# Reading a minibinder's interface with RimM, one mutation at a time

Target, ribosome maturation factor RimM from a Gammaproteobacteria bacterium: MTASRPPRPRPEGLAAQPRVEVSRVSWVEVGRLGRPKGLKGWVHLESWTEPPQALFEYPSWFLRSTMGERREVEVAESRQSPSGLEARLEGVTTREEAEVLVGQIIEVPRSALPEPAPGEHYRVDLIGFRVVNLEGVEFGVIERFEDMPANAVMVVRGEQERWLPVTRQHLKAIDADARCVRVDWPEDF

Starting minibinder: MNRELRERIRRALKELKPEIEEFARENGLEFSDEDVERYADALSGISTEKLESGLRSFERADPEDPEFRLEFFVIKQTLRRALLRKR

A model of the two together, with the target as the first chain:
Amino acid sequence: MTASRPPRPRPEGLAAQPRVEVSRVSWVEVGRLGRPKGLKGWVHLESWTEPPQALFEYPSWFLRSTMGERREVEVAESRQSPSGLEARLEGVTTREEAEVLVGQIIEVPRSALPEPAPGEHYRVDLIGFRVVNLEGVEFGVIERFEDMPANAVMVVRGEQERWLPVTRQHLKAIDADARCVRVDWPEDF
Amino acid sequence: MNRELRERIRRALKELKPEIEEFARENGLEFSDEDVERYADALSGISTEKLESGLRSFERADPEDPEFRLEFFVIKQTLRRALLRKR
């Protein structure tokens, strides 16, 4: 009996996220260094913030290499051009130096994220919240989120592990004071 | 990312594609070769143990939203094919 298929809006109470993967030590991935631009150490950037230029509002970036090492860097110069976002890191002045950085992930500590809009929450801040369905049944606590092509999935650890879609249909309320999320999900699932 | 797991999942998705496409059509949706790669990427980034736990949840889910119904169907059928087969 459904007359139309509505767009799939972001669930009430969730802020736009930087990249979905939540760092286990409270790090958030916010972008990636791309290919060099020119000969003087500039690189293209892939930004995962919203809006993309908010990437530059972080006072420091931490680069994570493919080997998992993380180091703090500073942005010496930045710009936005018709071809996208570009930056030059402090101490990087040649194309050869820039090439070493290609593909490294830009991370920031959770504490550096801007305050979400009133009534909104980052998913990283919901880890550990209790999950209770509309009938009052407690399913457990939020352990993590997994991204799937159509939607994210909230993984709840309790007597049994449950995977719930992160959608407006299923996620009904976030109560930060009680550290509780209310869901429309049947007990026997 | 386990490349061997990804190939098992990708193979299962390709084998199941006609069934998935039919289910998608019943829900007013499409399922393409690009979707095969997207699901292979998403599922192979999760450990086998955790995927098996998620399968139980997907087996019982019946969401109203057609895209979620399709997604749960894809994940359920793929994991059954790729992870729970006998040798």

The site on RimM comprised strand residues, including Arg144, Glu146, Trp163 and Pro165, and loop residues, including Met148 to Asn151 and Trp185. The binder faced it with helices 2, 3 and 4 and their connecting loops.

All structures here were computer models, and all outcomes were predicted from them rather than measured. Each variant carried one binder mutation and was compared with the template, the best design up to that point.

## 1. Lys50Asp

Lys50, in binder helix 3, lay against the target's Arg144, bringing two positive charges together. Lys50Asp produced tighter predicted binding than the starting design.

Asp50 formed a salt bridge with Arg144, so the gain probably came from turning repulsion into attraction. This variant became the template.

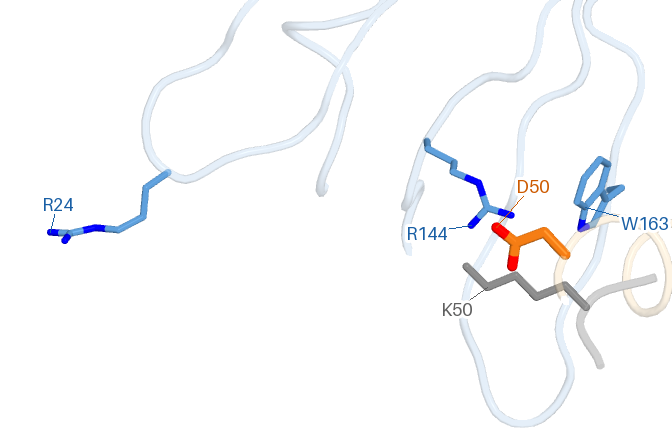
Lys50Asp beside Arg24, Arg144 and Trp163, with the old side chain in gray, the new one in orange and target residues in blue. Only one of the repeated predictions is pictured each time, with dashes for its possible hydrogen bonds; the discussion ignores those that don't recur across predictions.

## 2. Asp50Glu

Asp50 was now paired with the target's Arg144, and glutamate offered the same charge on a side chain one carbon longer. Modelling Asp50Glu suggested much poorer binding.

The variant could not be placed reliably on RimM. Charge alone was evidently insufficient, and the pairing may have depended on aspartate's shorter reach. Asp50 stayed.

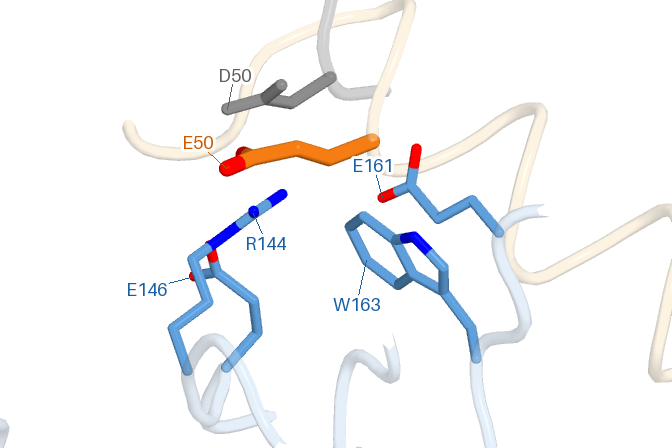
Asp50Glu, with the variant overlaid on the template's pose, near target Arg144, Glu146, Glu161 and Trp163.

## 3. Ala61Met

Ala61, in the binder loop after helix 3, touched the target's Trp185. The prediction for Ala61Met was essentially no difference.

Met61 reached Trp163, Leu164 and Pro165 as well as Trp185, which the binder's Arg60 now also touched. The cost of ordering a flexible side chain may have offset the extra contact. The template kept alanine.

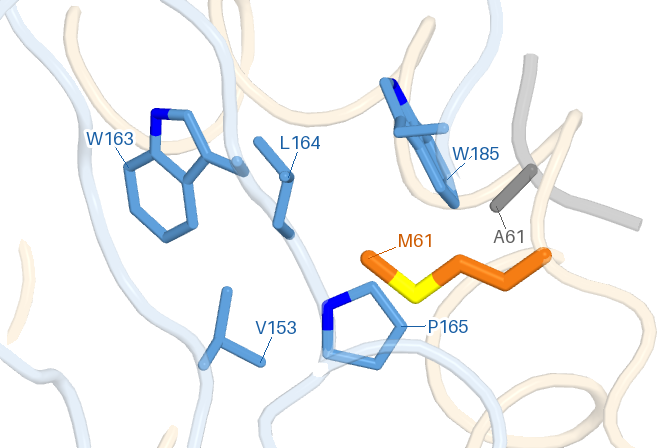
Ala61Met among target Val153, Trp163, Leu164, Pro165 and Trp185.

## 4. Ala42Arg

Ala42, in binder helix 2, rested on the target's Pro149. Compared with the template, Ala42Arg gave looser predicted binding.

Arg42 retained that contact and added a hydrogen bond to the backbone of Asp147. One such bond perhaps could not pay for fitting a long, charged side chain against this loop. The mutation was dropped.

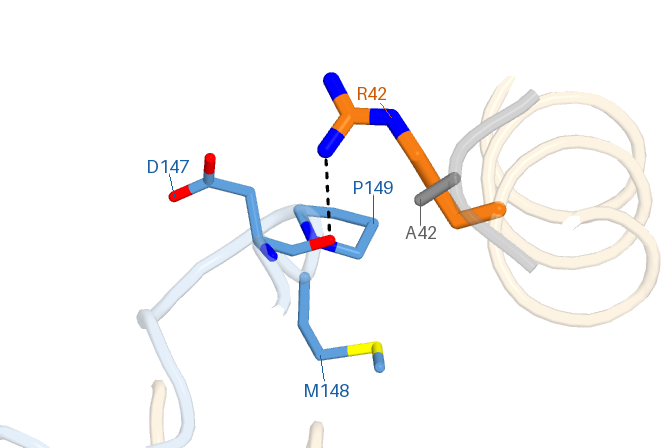
Ala42Arg beside target Asp147, Met148 and Pro149.

## 5. Ser57Leu

Ser57, in binder helix 3, lay against the target's Trp163 and hydrogen-bonded to its backbone. The calculation for Ser57Leu suggested poorer binding.

Leu57 touched Val153, Trp163, Pro165 and Trp185, but had no hydroxyl to make the hydrogen bond. Satisfying the strand's polar backbone apparently mattered more than broader hydrophobic contact. Serine was retained.

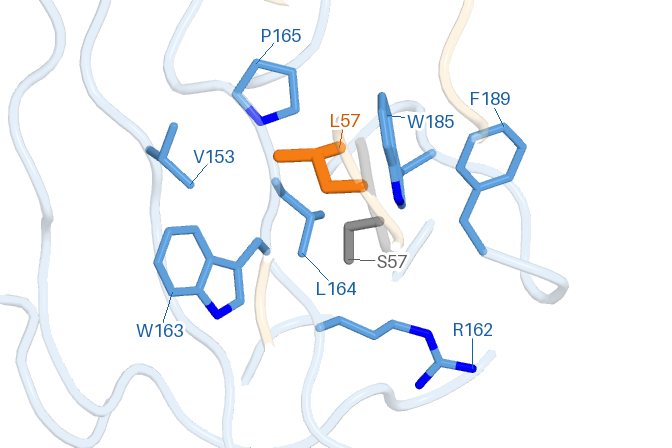
Ser57Leu with target Val153, Arg162, Trp163, Leu164, Pro165, Trp185 and Phe189.

## 6. Phe68Lys

Phe68, in binder helix 4, leaned on the target's Ala150, Asn151 and Thr167. Phe68Lys was predicted to be far worse.

No dependable binding arrangement emerged. One possibility was that lysine brought a charge into the interface without a suitable partner. The template was unchanged.

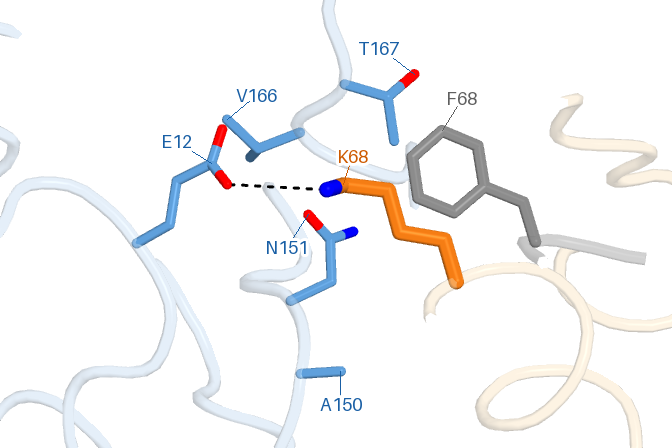
Phe68Lys near target Glu12, Ala150, Asn151, Val166 and Thr167.

## 7. Ala42His

This variant returned to the binder's Ala42 and its contact with the target's Pro149. Ala42His loosened predicted binding.

His42 touched both Met148 and Pro149. With histidine and arginine each faring worse despite added contacts, a small nonpolar residue seemed to suit this approach to the loop. Alanine remained.

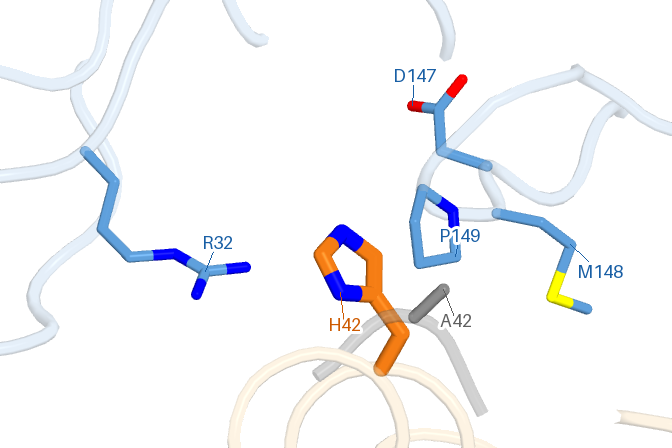
Ala42His alongside target Arg32, Asp147, Met148 and Pro149.

## 8. Ile75Trp

Ile75, in binder helix 4, made a hydrophobic contact with the target's Met148. The model of Ile75Trp pointed to much poorer binding.

The position of the bound variant was uncertain. Although also hydrophobic, tryptophan was probably too bulky for the space beside Met148, and it was not kept.

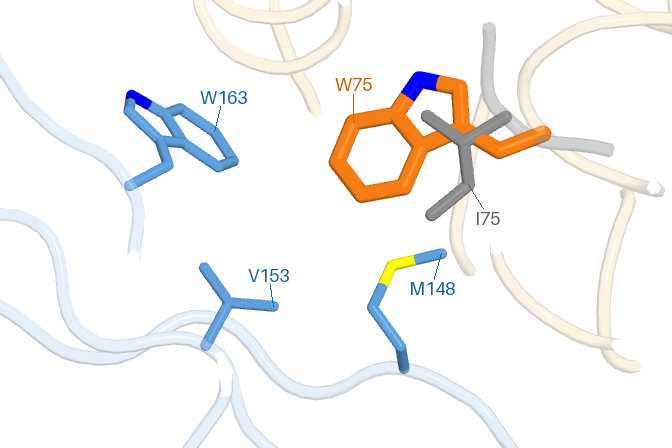
Ile75Trp near target Met148, Val153 and Trp163.

## 9. Tyr39Leu

Tyr39, in binder helix 2, lay against the target's Pro149. For Tyr39Leu, the computed verdict was far worse.

Modelling found no convincing complex. Aromatic rings often stack favorably on proline, and leucine likely could not replace that flat surface. Tyr39 stayed.

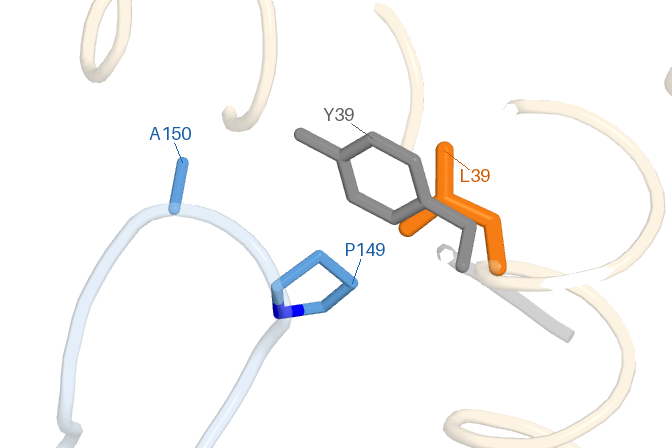
Tyr39Leu beside target Pro149 and Ala150.

## 10. Pro63Val

Pro63, in the binder loop before helix 4, only grazed the target's Gln169 and His170. Pro63Val produced much looser predicted binding than the template.

The variant lacked a trustworthy pose, which such faint contacts did not explain. Proline restricts the backbone and may have held the loop in shape. It was retained.

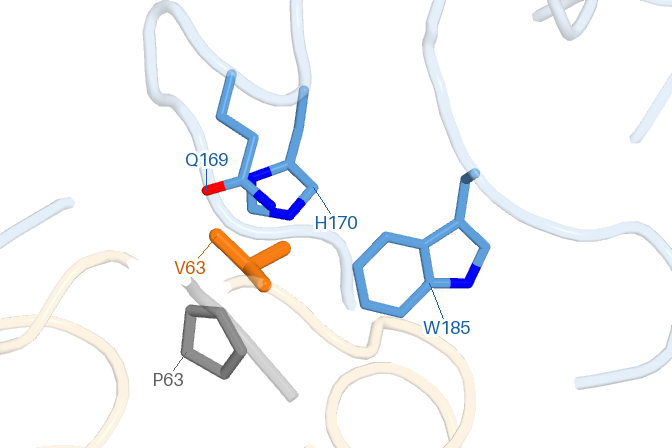
Pro63Val, with the variant overlaid on the template's pose, near target Gln169, His170 and Trp185.

## 11. Glu71Gln

Glu71, in binder helix 4, touched the target's Met148 and Ala150 and hydrogen-bonded to the backbone of Ala150 and Asn151. Modelling Glu71Gln suggested better binding.

The binder shifted, leaving Gln71 against Met148 without those hydrogen bonds. Binder Tyr39 gained contact with Met148 and Ser57 with Arg162, while Arg60 hydrogen-bonded to Gln160. Binder Phe58 lost its packing on Trp163, Arg60 on Phe189, and Phe68 on Asn151.

A neutral amide may have been easier to bury beside Met148 than a carboxylate, though the rearrangement obscured the cause. The new template carried Lys50Asp + Glu71Gln.

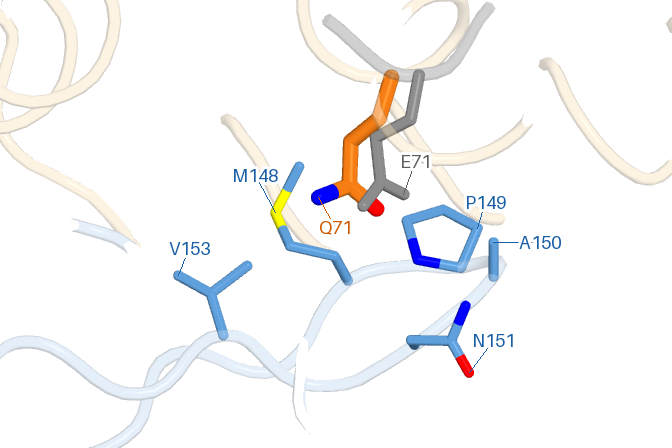
Glu71Gln, with the earlier binder overlaid on the new pose, beside target Met148, Pro149, Ala150, Asn151 and Val153.

## 12. Ile46Tyr

Ile46, in the binder loop between helices 2 and 3, rested against the target's Glu146. Ile46Tyr was predicted to be far worse.

The model did not settle on a credible placement. The long aromatic side chain may have crowded the target's strand, and the template kept isoleucine.

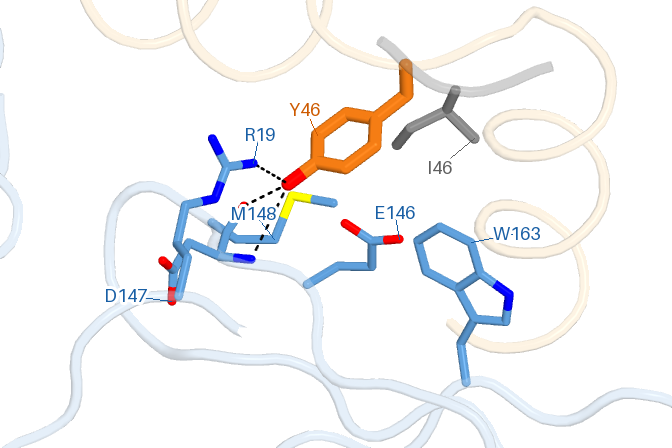
Ile46Tyr near target Arg19, Glu146, Asp147, Met148 and Trp163.

## 13. Phe68Ala

In the shifted template, the binder's Phe68 lay on the target's Leu164, Pro165 and Trp185. Phe68Ala tightened predicted binding.

The pose moved again, and Ala68 kept only the Pro165 contact. Binder Ile46 and Phe58 both regained Trp163, while Tyr39 left Met148. The binder's Arg60 lost contact with Gln160 and Asp188 and approached the like-charged Arg162.

Removing the ring plausibly let the binder seat better around Trp163. Lysine, tried on an earlier template, had also removed the ring but was long and charged. Ala68 joined the template.

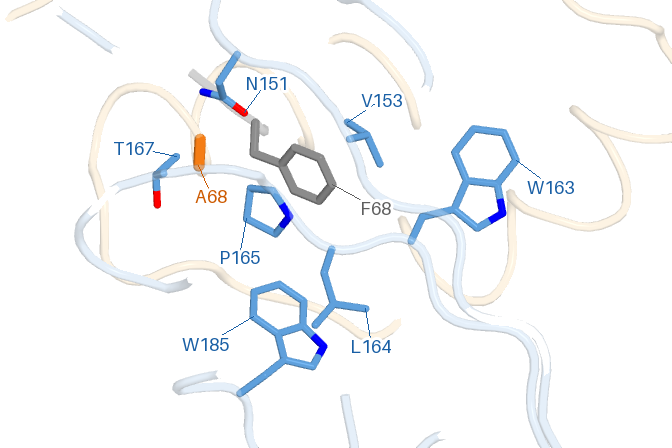
Phe68Ala among target Asn151, Val153, Trp163, Leu164, Pro165, Thr167 and Trp185.

## 14. Ala61Ile

The binder's Ala61 now touched the target's Trp185 and Phe189. Evaluating Ala61Ile suggested poorer binding.

Ile61 contacted Pro165 and Trp185 in an altered pose. Binder Asp50 met Trp163 but neared the like-charged Glu161, and Phe58 reached Val153. Binder Ser53 and Arg60 lost their hydrogen bonds to Glu161, and Ser57 left Arg162.

Branched isoleucine may have displaced the binder where flexible methionine, on an earlier template, could adapt. Alanine stayed.

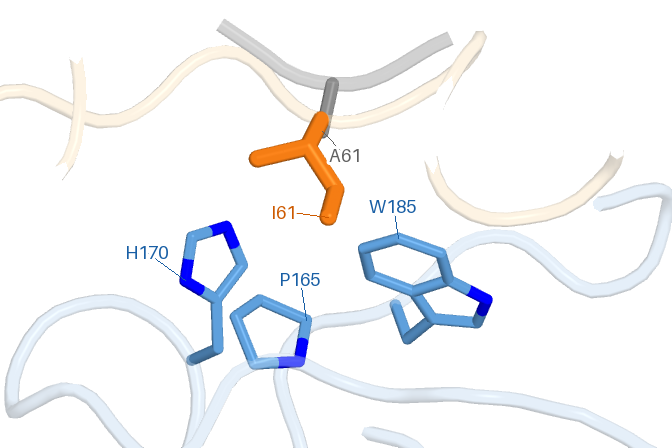
Ala61Ile, with the earlier binder overlaid on the new pose, near target Pro165, His170 and Trp185.

## 15. Ile46Ser

The binder's Ile46 sat against both Glu146 and Trp163 of the target. The prediction for Ile46Ser was far worse.

Ser46 hydrogen-bonded to Glu146 but no longer reached Trp163. Binder Ser57 also lost its packing on Trp163, Asp50 neared Glu161, and Arg60 moved away from Glu161's backbone and Arg162. Taken with the tyrosine result, this suggested a need for a medium-sized hydrophobic side chain. Serine was not adopted.

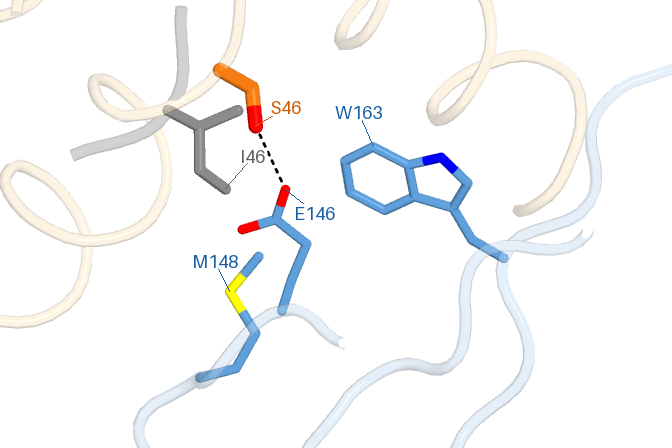
Ile46Ser beside target Glu146, Met148 and Trp163.

## The final design

The best design combined Lys50Asp + Glu71Gln + Phe68Ala. It was predicted to bind far better than the start, with a confidently modelled interface in which Gln71 hydrogen-bonded to the target's Ala150 and Asn151.

Final minibinder: MNRELRERIRRALKELKPEIEEFARENGLEFSDEDVERYADALSGISTEDLESGLRSFERADPEDPEARLQFFVIKQTLRRALLRKR

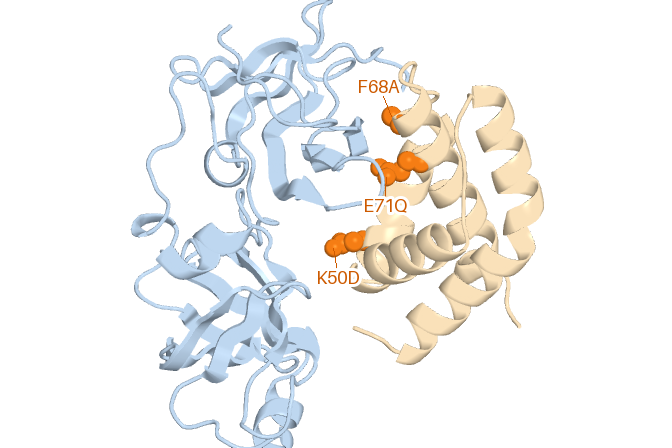
The final complex, with the target in pale blue, the binder in pale orange and the mutated side chains as orange spheres.

## What RimM wants from a binder

At the target's Met148 and Pro149, the predictions favored aromatic Tyr39, small Ala42, aliphatic Ile75 and neutral, polar Gln71. Along the strands, they favored short, acidic Asp50 opposite Arg144, hydrophobic Ile46 against Glu146 and Trp163, and Ser57 bonded to Trp163's backbone. Near Pro165 and Trp185, they favored Pro63 and small Ala68, with alanine sufficient at position 61 and methionine tolerated.

Other binder residues contributed to the modelled interface but were never varied, including Leu43 on Met148, Phe58 on Trp163, Phe72 on Leu164, Pro165 and Trp185, and Ser53 and Arg60 at Glu161.

The predictions argued against lysine or glutamate at binder position 50, lysine at 68, isoleucine at 61, and added bulk at 42, 46 or 75. They also disfavored giving up Tyr39's ring, Ile46's hydrophobic surface, Ser57's hydroxyl or Pro63's rigidity. Side chains that matched the local space and polarity were favored over those that simply touched more of the target.